The target is a sigma factor-like helix-turn-helix DNA-binding protein from the Bacillus subtilis group.

Target sequence: MEVLIDIHKAIELAGLTDRQRQAIELVYFGELTQAEAGKRMSITQQGVVAHLNAAADSLAEIYYYWASHGEGYAIRGTN

Starting nanobody, numbered sequentially along the chain: QVQLQESGGGLVQPGGSLRLSCAASGSISILNPMGWYRQVPGKERELVATITNSGSTRFADSARGRFTISRGNAKNTVYLQMNNLKPEDTAVYYCWSQDLLRFGGGTWGQGTQVTVSS

Modelled complex:
Amino acid sequence: MEVLIDIHKAIELAGLTDRQRQAIELVYFGELTQAEAGKRMSITQQGVVAHLNAAADSLAEIYYYWASHGEGYAIRGTN
Amino acid sequence: QVQLQESGGGLVQPGGSLRLSCAASGSISILNPMGWYRQVPGKERELVATITNSGSTRFADSARGRFTISRGNAKNTVYLQMNNLKPEDTAVYYCWSQDLLRFGGGTWGQGTQVTVSS
């Protein structure tokens, strides 16, 4: 049985900024290009990439412990 | 979607070096960090080194200063250079990639054995 994917929980646990969340939503859920997302966000394409990179760095921290212990439960939700 | 192919493991004497390679097939995006974990039988799999798209790295304390992680120019290949190997580095080394938008959806290679023994 697969663990239910809960992207909103991962975003919350990682402590992403509103701009980082918006970049993910526009590019990966809205399927906009990075340039199009930049126009929507009133920033450059490079700014979108910077937000995505920062979000990726923060989100990755959630998975390090889980990967070691076989389940995502070991990441305490408040951290 | 992403498949990982590892190479470079083997038997080496203490103090020796090995270079592990992992090639990803499929799309690699900003939200797909890559790295290496290792597992000794009977123990939990442990982080060795990871690298994000931005180039941010993380190392286990046991690897810091001895191991280096890098990505190839196209960012779909990751390398682990292991120097000054010790018997306690003996383990199965797994390449890892995670789609950060899929909770619990990480991808693992088949594992490559590294044995450090005199």

All structures and outcomes here come from computational prediction, and no binding has been measured.

Relative to the starting design, F103G is predicted to bind about the same. This CDR3 position only grazes target I5 and D6, and glycine remains at the margin, so there seems to be little to lose. The starting design is kept.

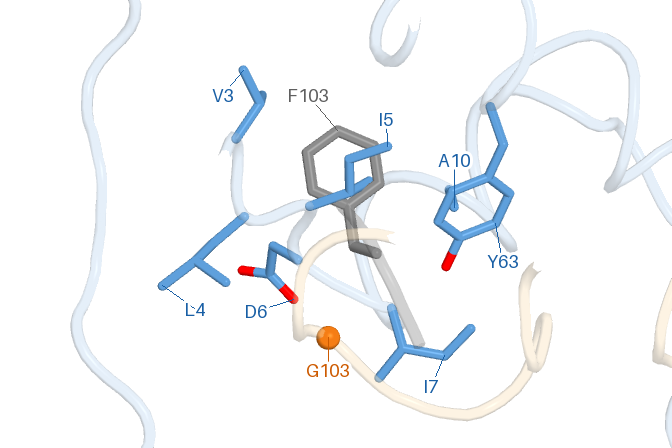
F103G near target I5, D6 and I7, with the old side chain gray, the new one orange and target residues blue. The close-ups each come from a single predicted structure, whose polar contacts are dashed; the text follows the consensus of the predictions, so the two can differ.

Next to the starting design, the L31F variant binds better in the prediction. Leucine at this CDR1 position rests against target Y28 and A56, while phenylalanine also reaches I24, L52, A55 and L59. The broad ring plausibly covers more of this hydrophobic patch between helices. L31F is carried forward.

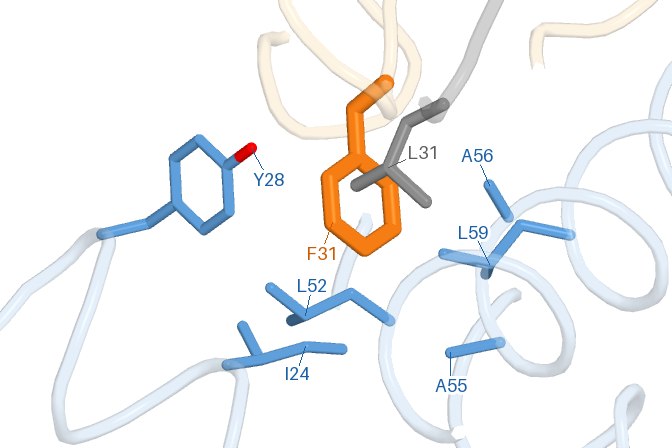
L31F among target I24, Y28, L52, A55, A56 and L59.

With S56R, the modelled binder holds the target about as tightly as the best design so far. The CDR2 serine scarcely reaches target D57, whereas arginine lies against it and forms a salt bridge with E61. As the pose shifts, binder F103 meets target Y73 and binder T50 leaves target Y64. Exposed charge pairs compete with water, which may limit the gain, and the mutation is set aside.

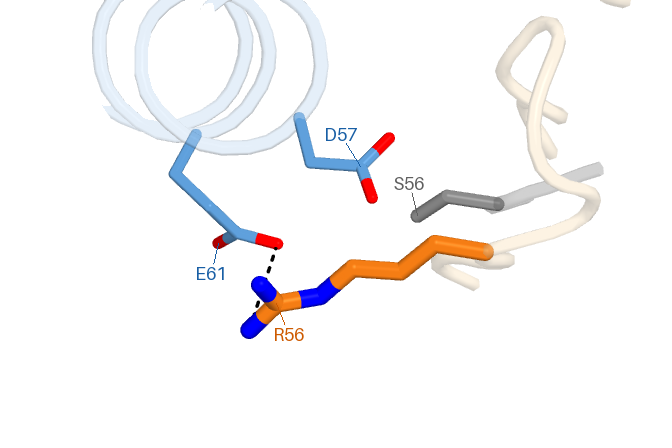
S56R beside target D57 and E61.

Compared with the best design so far, F31V is expected to bind worse. The short, branched valine keeps no stable contact with the patch that the ring covers, suggesting that hydrophobicity without reach is insufficient. The binder also moves: its P33 and W96 gain contacts, but its I30 leaves target N53 and its L100 leaves target A60 and Y63. F31 stays.

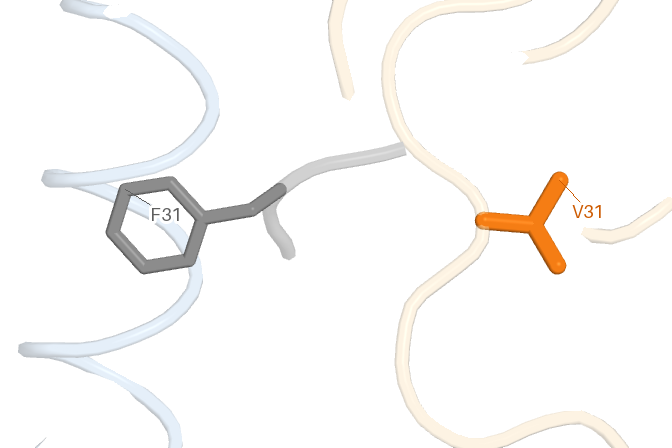
F31V, with the old binder superimposed on the new pose.

The G105R variant and the best design so far bind about equally well in the model. The CDR3 glycine only brushes target T78, while arginine lies against target E2 and hydrogen-bonds to the backbone of G70. These peripheral contacts apparently add little, and glycine is retained.

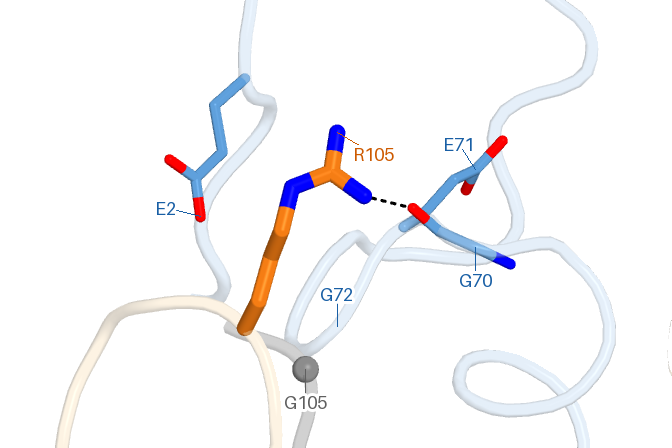
G105R near target E2 and G70, with the old binder superimposed on the new pose.

With S56T, predicted binding is about as tight as before. Threonine turns a glancing contact with target D57 into a hydrogen bond, but this may simply replace one made with water. The mutation is not kept.

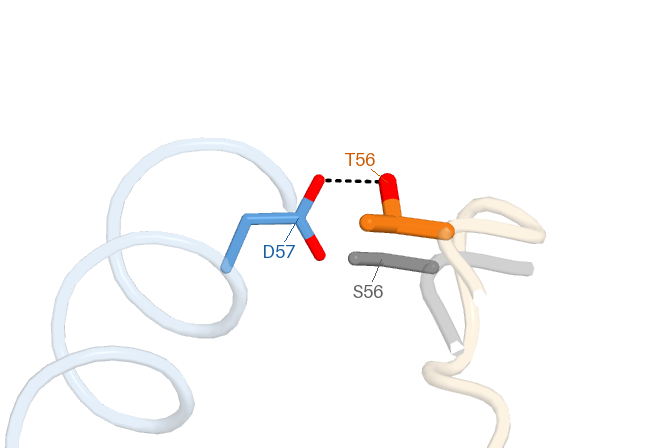
S56T beside target D57.

Relative to the best design so far, S56R+Q98V+G104S is predicted to bind better. Binder R56 lies against target D57. In CDR3, V98 preserves the glutamine's contact with target Y63 using a nonpolar side chain, and the backbone of S104 hydrogen-bonds to Y63 in place of that of binder L100. In the shifted pose, binder W96 also meets Y63, and binder F103 gains target A10 and I62. S56R alone made little difference, so the CDR3 mutations probably contribute, although none can be credited individually. All three are carried forward.

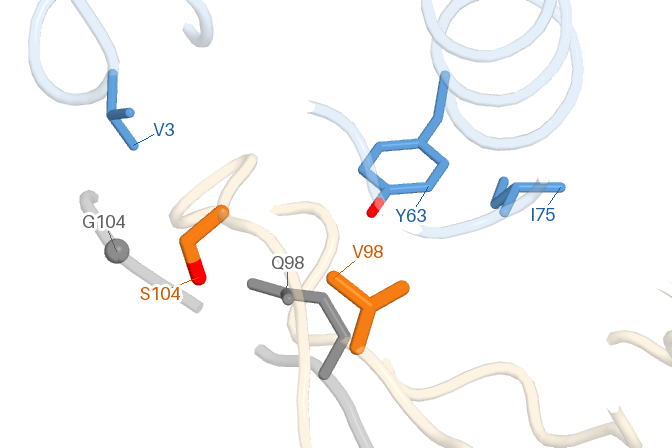
Q98V and G104S with target V3, Y63 and I75.

Next to this new best design, the N53Y+F103P+G105L variant binds worse in the prediction. Tyrosine in CDR2 gives up a hydrogen bond to target N53. Proline abandons the contacts that F103 now makes with target I7, A10, I62, Y63 and Y73, while L105 picks up Y73. The pose shifts, bringing binder P33 onto target A60 and framework Y37 onto target Y64 and A67. The losses may outweigh these gains, but the variant does not separate their effects, and it is discarded.

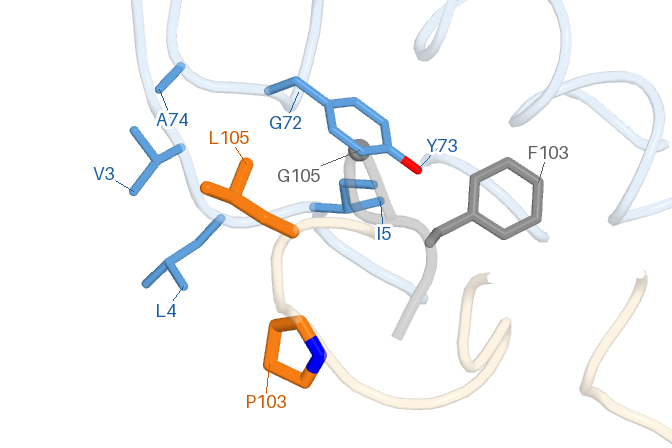
F103P and G105L near target I5 and Y73, with the old binder superimposed on the new pose.

With P33L, the modelled binder grips the target more tightly. Proline at this CDR1 position only skims target Y64, whereas leucine settles against A60 and Y63, plausibly filling nonpolar space along the helix. The pose adjusts as well, placing binder T52 against target D57 and letting the backbone of binder F59 hydrogen-bond to target Y64. P33L joins the best design so far.

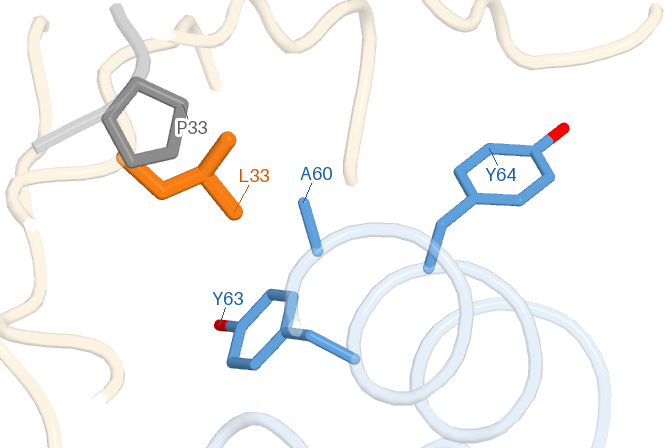
P33L beside target A60, Y63 and Y64.

Compared with that design, S104N is expected to bind about the same. In the current pose the serine no longer has a stable target contact, and asparagine merely brushes target V3 and I5. Neither side chain seems to matter much, and serine stays.

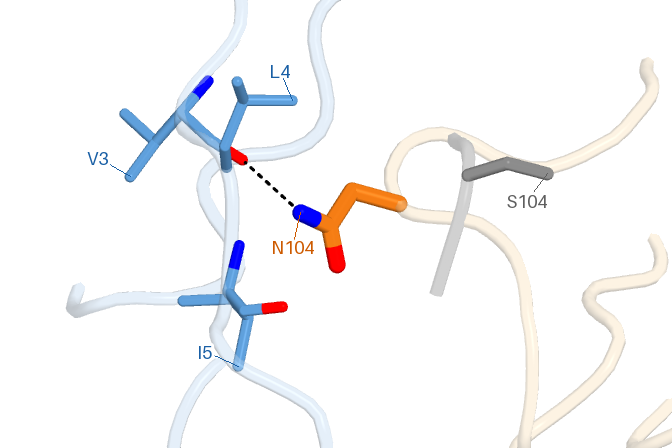
S104N near target V3, L4 and I5.

The F103P variant binds about as well as the best design so far in the model. Phenylalanine lies against target I7, Y63 and Y73, while proline only grazes L4. The contacts do not explain why this loss is tolerated, but the result agrees with F103G in suggesting that the ring is dispensable. F103 is nonetheless retained.

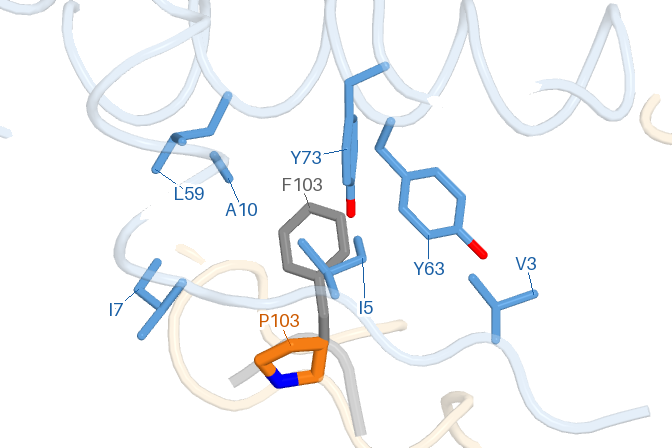
F103P with target I7, Y63 and Y73.

With N53Y, predicted binding is essentially unchanged. The hydrogen bond to target N53 gives way to a faint contact, apparently at little cost, and asparagine stays. Since N53Y and F103P are each tolerated alone, the decline with N53Y+F103P+G105L may reflect G105L, the combination, or the earlier background with P33.

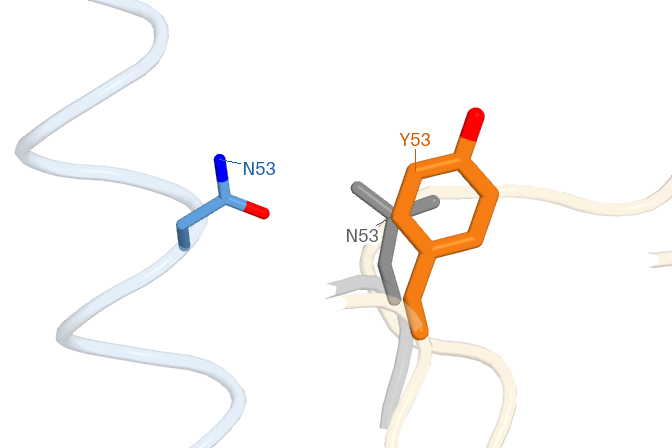
Binder mutation N53Y opposite target N53.

Relative to the best design so far, R56G+L100I+G106Y is predicted to bind worse. Glycine removes the arginine's contact with target D57 and its salt bridge with E61. In CDR3, isoleucine keeps target L59 and A60 but loses A56. Binder Y106, replacing a nearly unengaged glycine, meets target E2, I5 and Y63 and hydrogen-bonds to the backbone of V3, while binder R102 gains target Y28. These additions may fail to repay the losses along the main helix, though no single mutation can be blamed. None is kept.

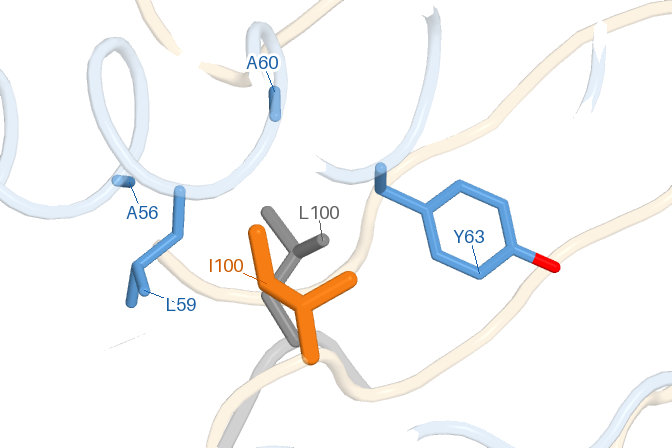
L100I beside target A56, L59, A60 and Y63.

Next to the best design so far, the R58K variant binds about equally well in the prediction. Lysine at this CDR2 position reproduces both the salt bridge with target E61 and the contact with Y64. A long, positively charged side chain of either kind seems adequate, and arginine stays.

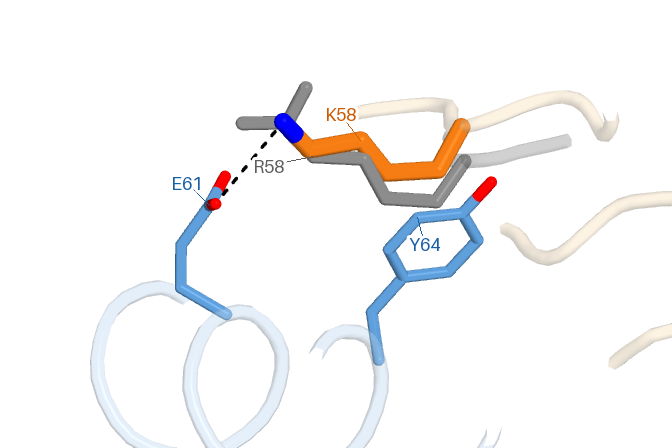
R58K beside target E61 and Y64.

With F31L, the modelled binder holds the target about as tightly as before. Leucine keeps target I24, Y28 and A56 but loses L52, A55 and L59, while neighbouring binder I30 gains target V49. The earlier advantage of phenylalanine therefore seems to depend on context, perhaps because the intervening mutations support the interface elsewhere. F31 is retained.

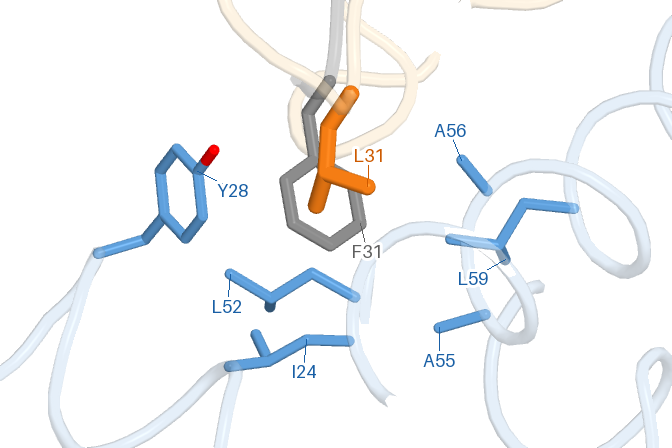
F31L among target I24, Y28, L52, A55, A56 and L59.

Compared with the best design so far, L33S is expected to bind worse. The small, polar serine loses target A60 and Y63 and finds no stable replacement. Together with P33L, this suggests that the position needs a nonpolar side chain long enough to reach the helix. Leucine stays.

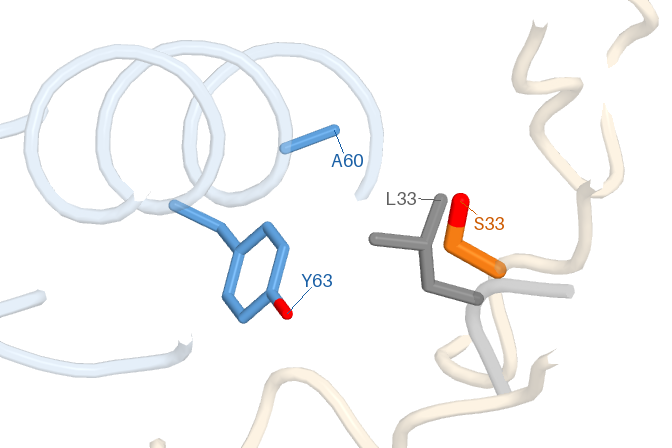
L33S beside target A60 and Y63.

The best design overall carries L31F+P33L+S56R+Q98V+G104S. It is predicted to bind far better than the starting nanobody, although its modelled interface is only moderately confident.

Final sequence: QVQLQESGGGLVQPGGSLRLSCAASGSISIFNLMGWYRQVPGKERELVATITNSGRTRFADSARGRFTISRGNAKNTVYLQMNNLKPEDTAVYYCWSVDLLRFSGGTWGQGTQVTVSS

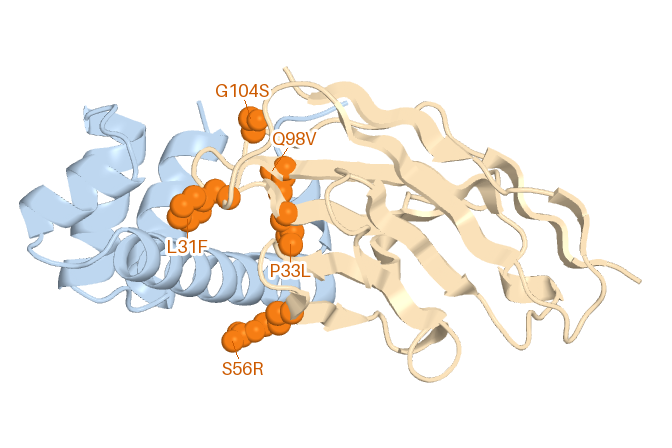
The final complex, with the target pale blue, the binder pale orange and the side chains that differ from the start as orange spheres.

The predictions favor a binder that covers the nonpolar face of the target helix from L52 to Y64, together with nearby I24 and Y28. The clearest evidence concerns binder positions 31 and 33. Position 31 suits a large hydrophobic residue, with phenylalanine preferred early and leucine comparable later, while position 33 suits leucine against target A60 and Y63. Binder W96, V98, L100 and L101 extend this nonpolar surface, though their individual contributions are untested. Along the acidic edge, binder T52 and S54 hydrogen-bond to target D57, and R56 and either arginine or lysine at 58 pair with target E61, although adding R56 alone brings no clear predicted gain.

Binder positions 53, 103, 104 and 105 tolerate the single mutations tried, and extra contacts with the target's ends show no predicted benefit. The models argue against short side chains such as valine at 31 or serine at 33, against the combinations N53Y+F103P+G105L and R56G+L100I+G106Y, and against assuming that an added contact means tighter binding.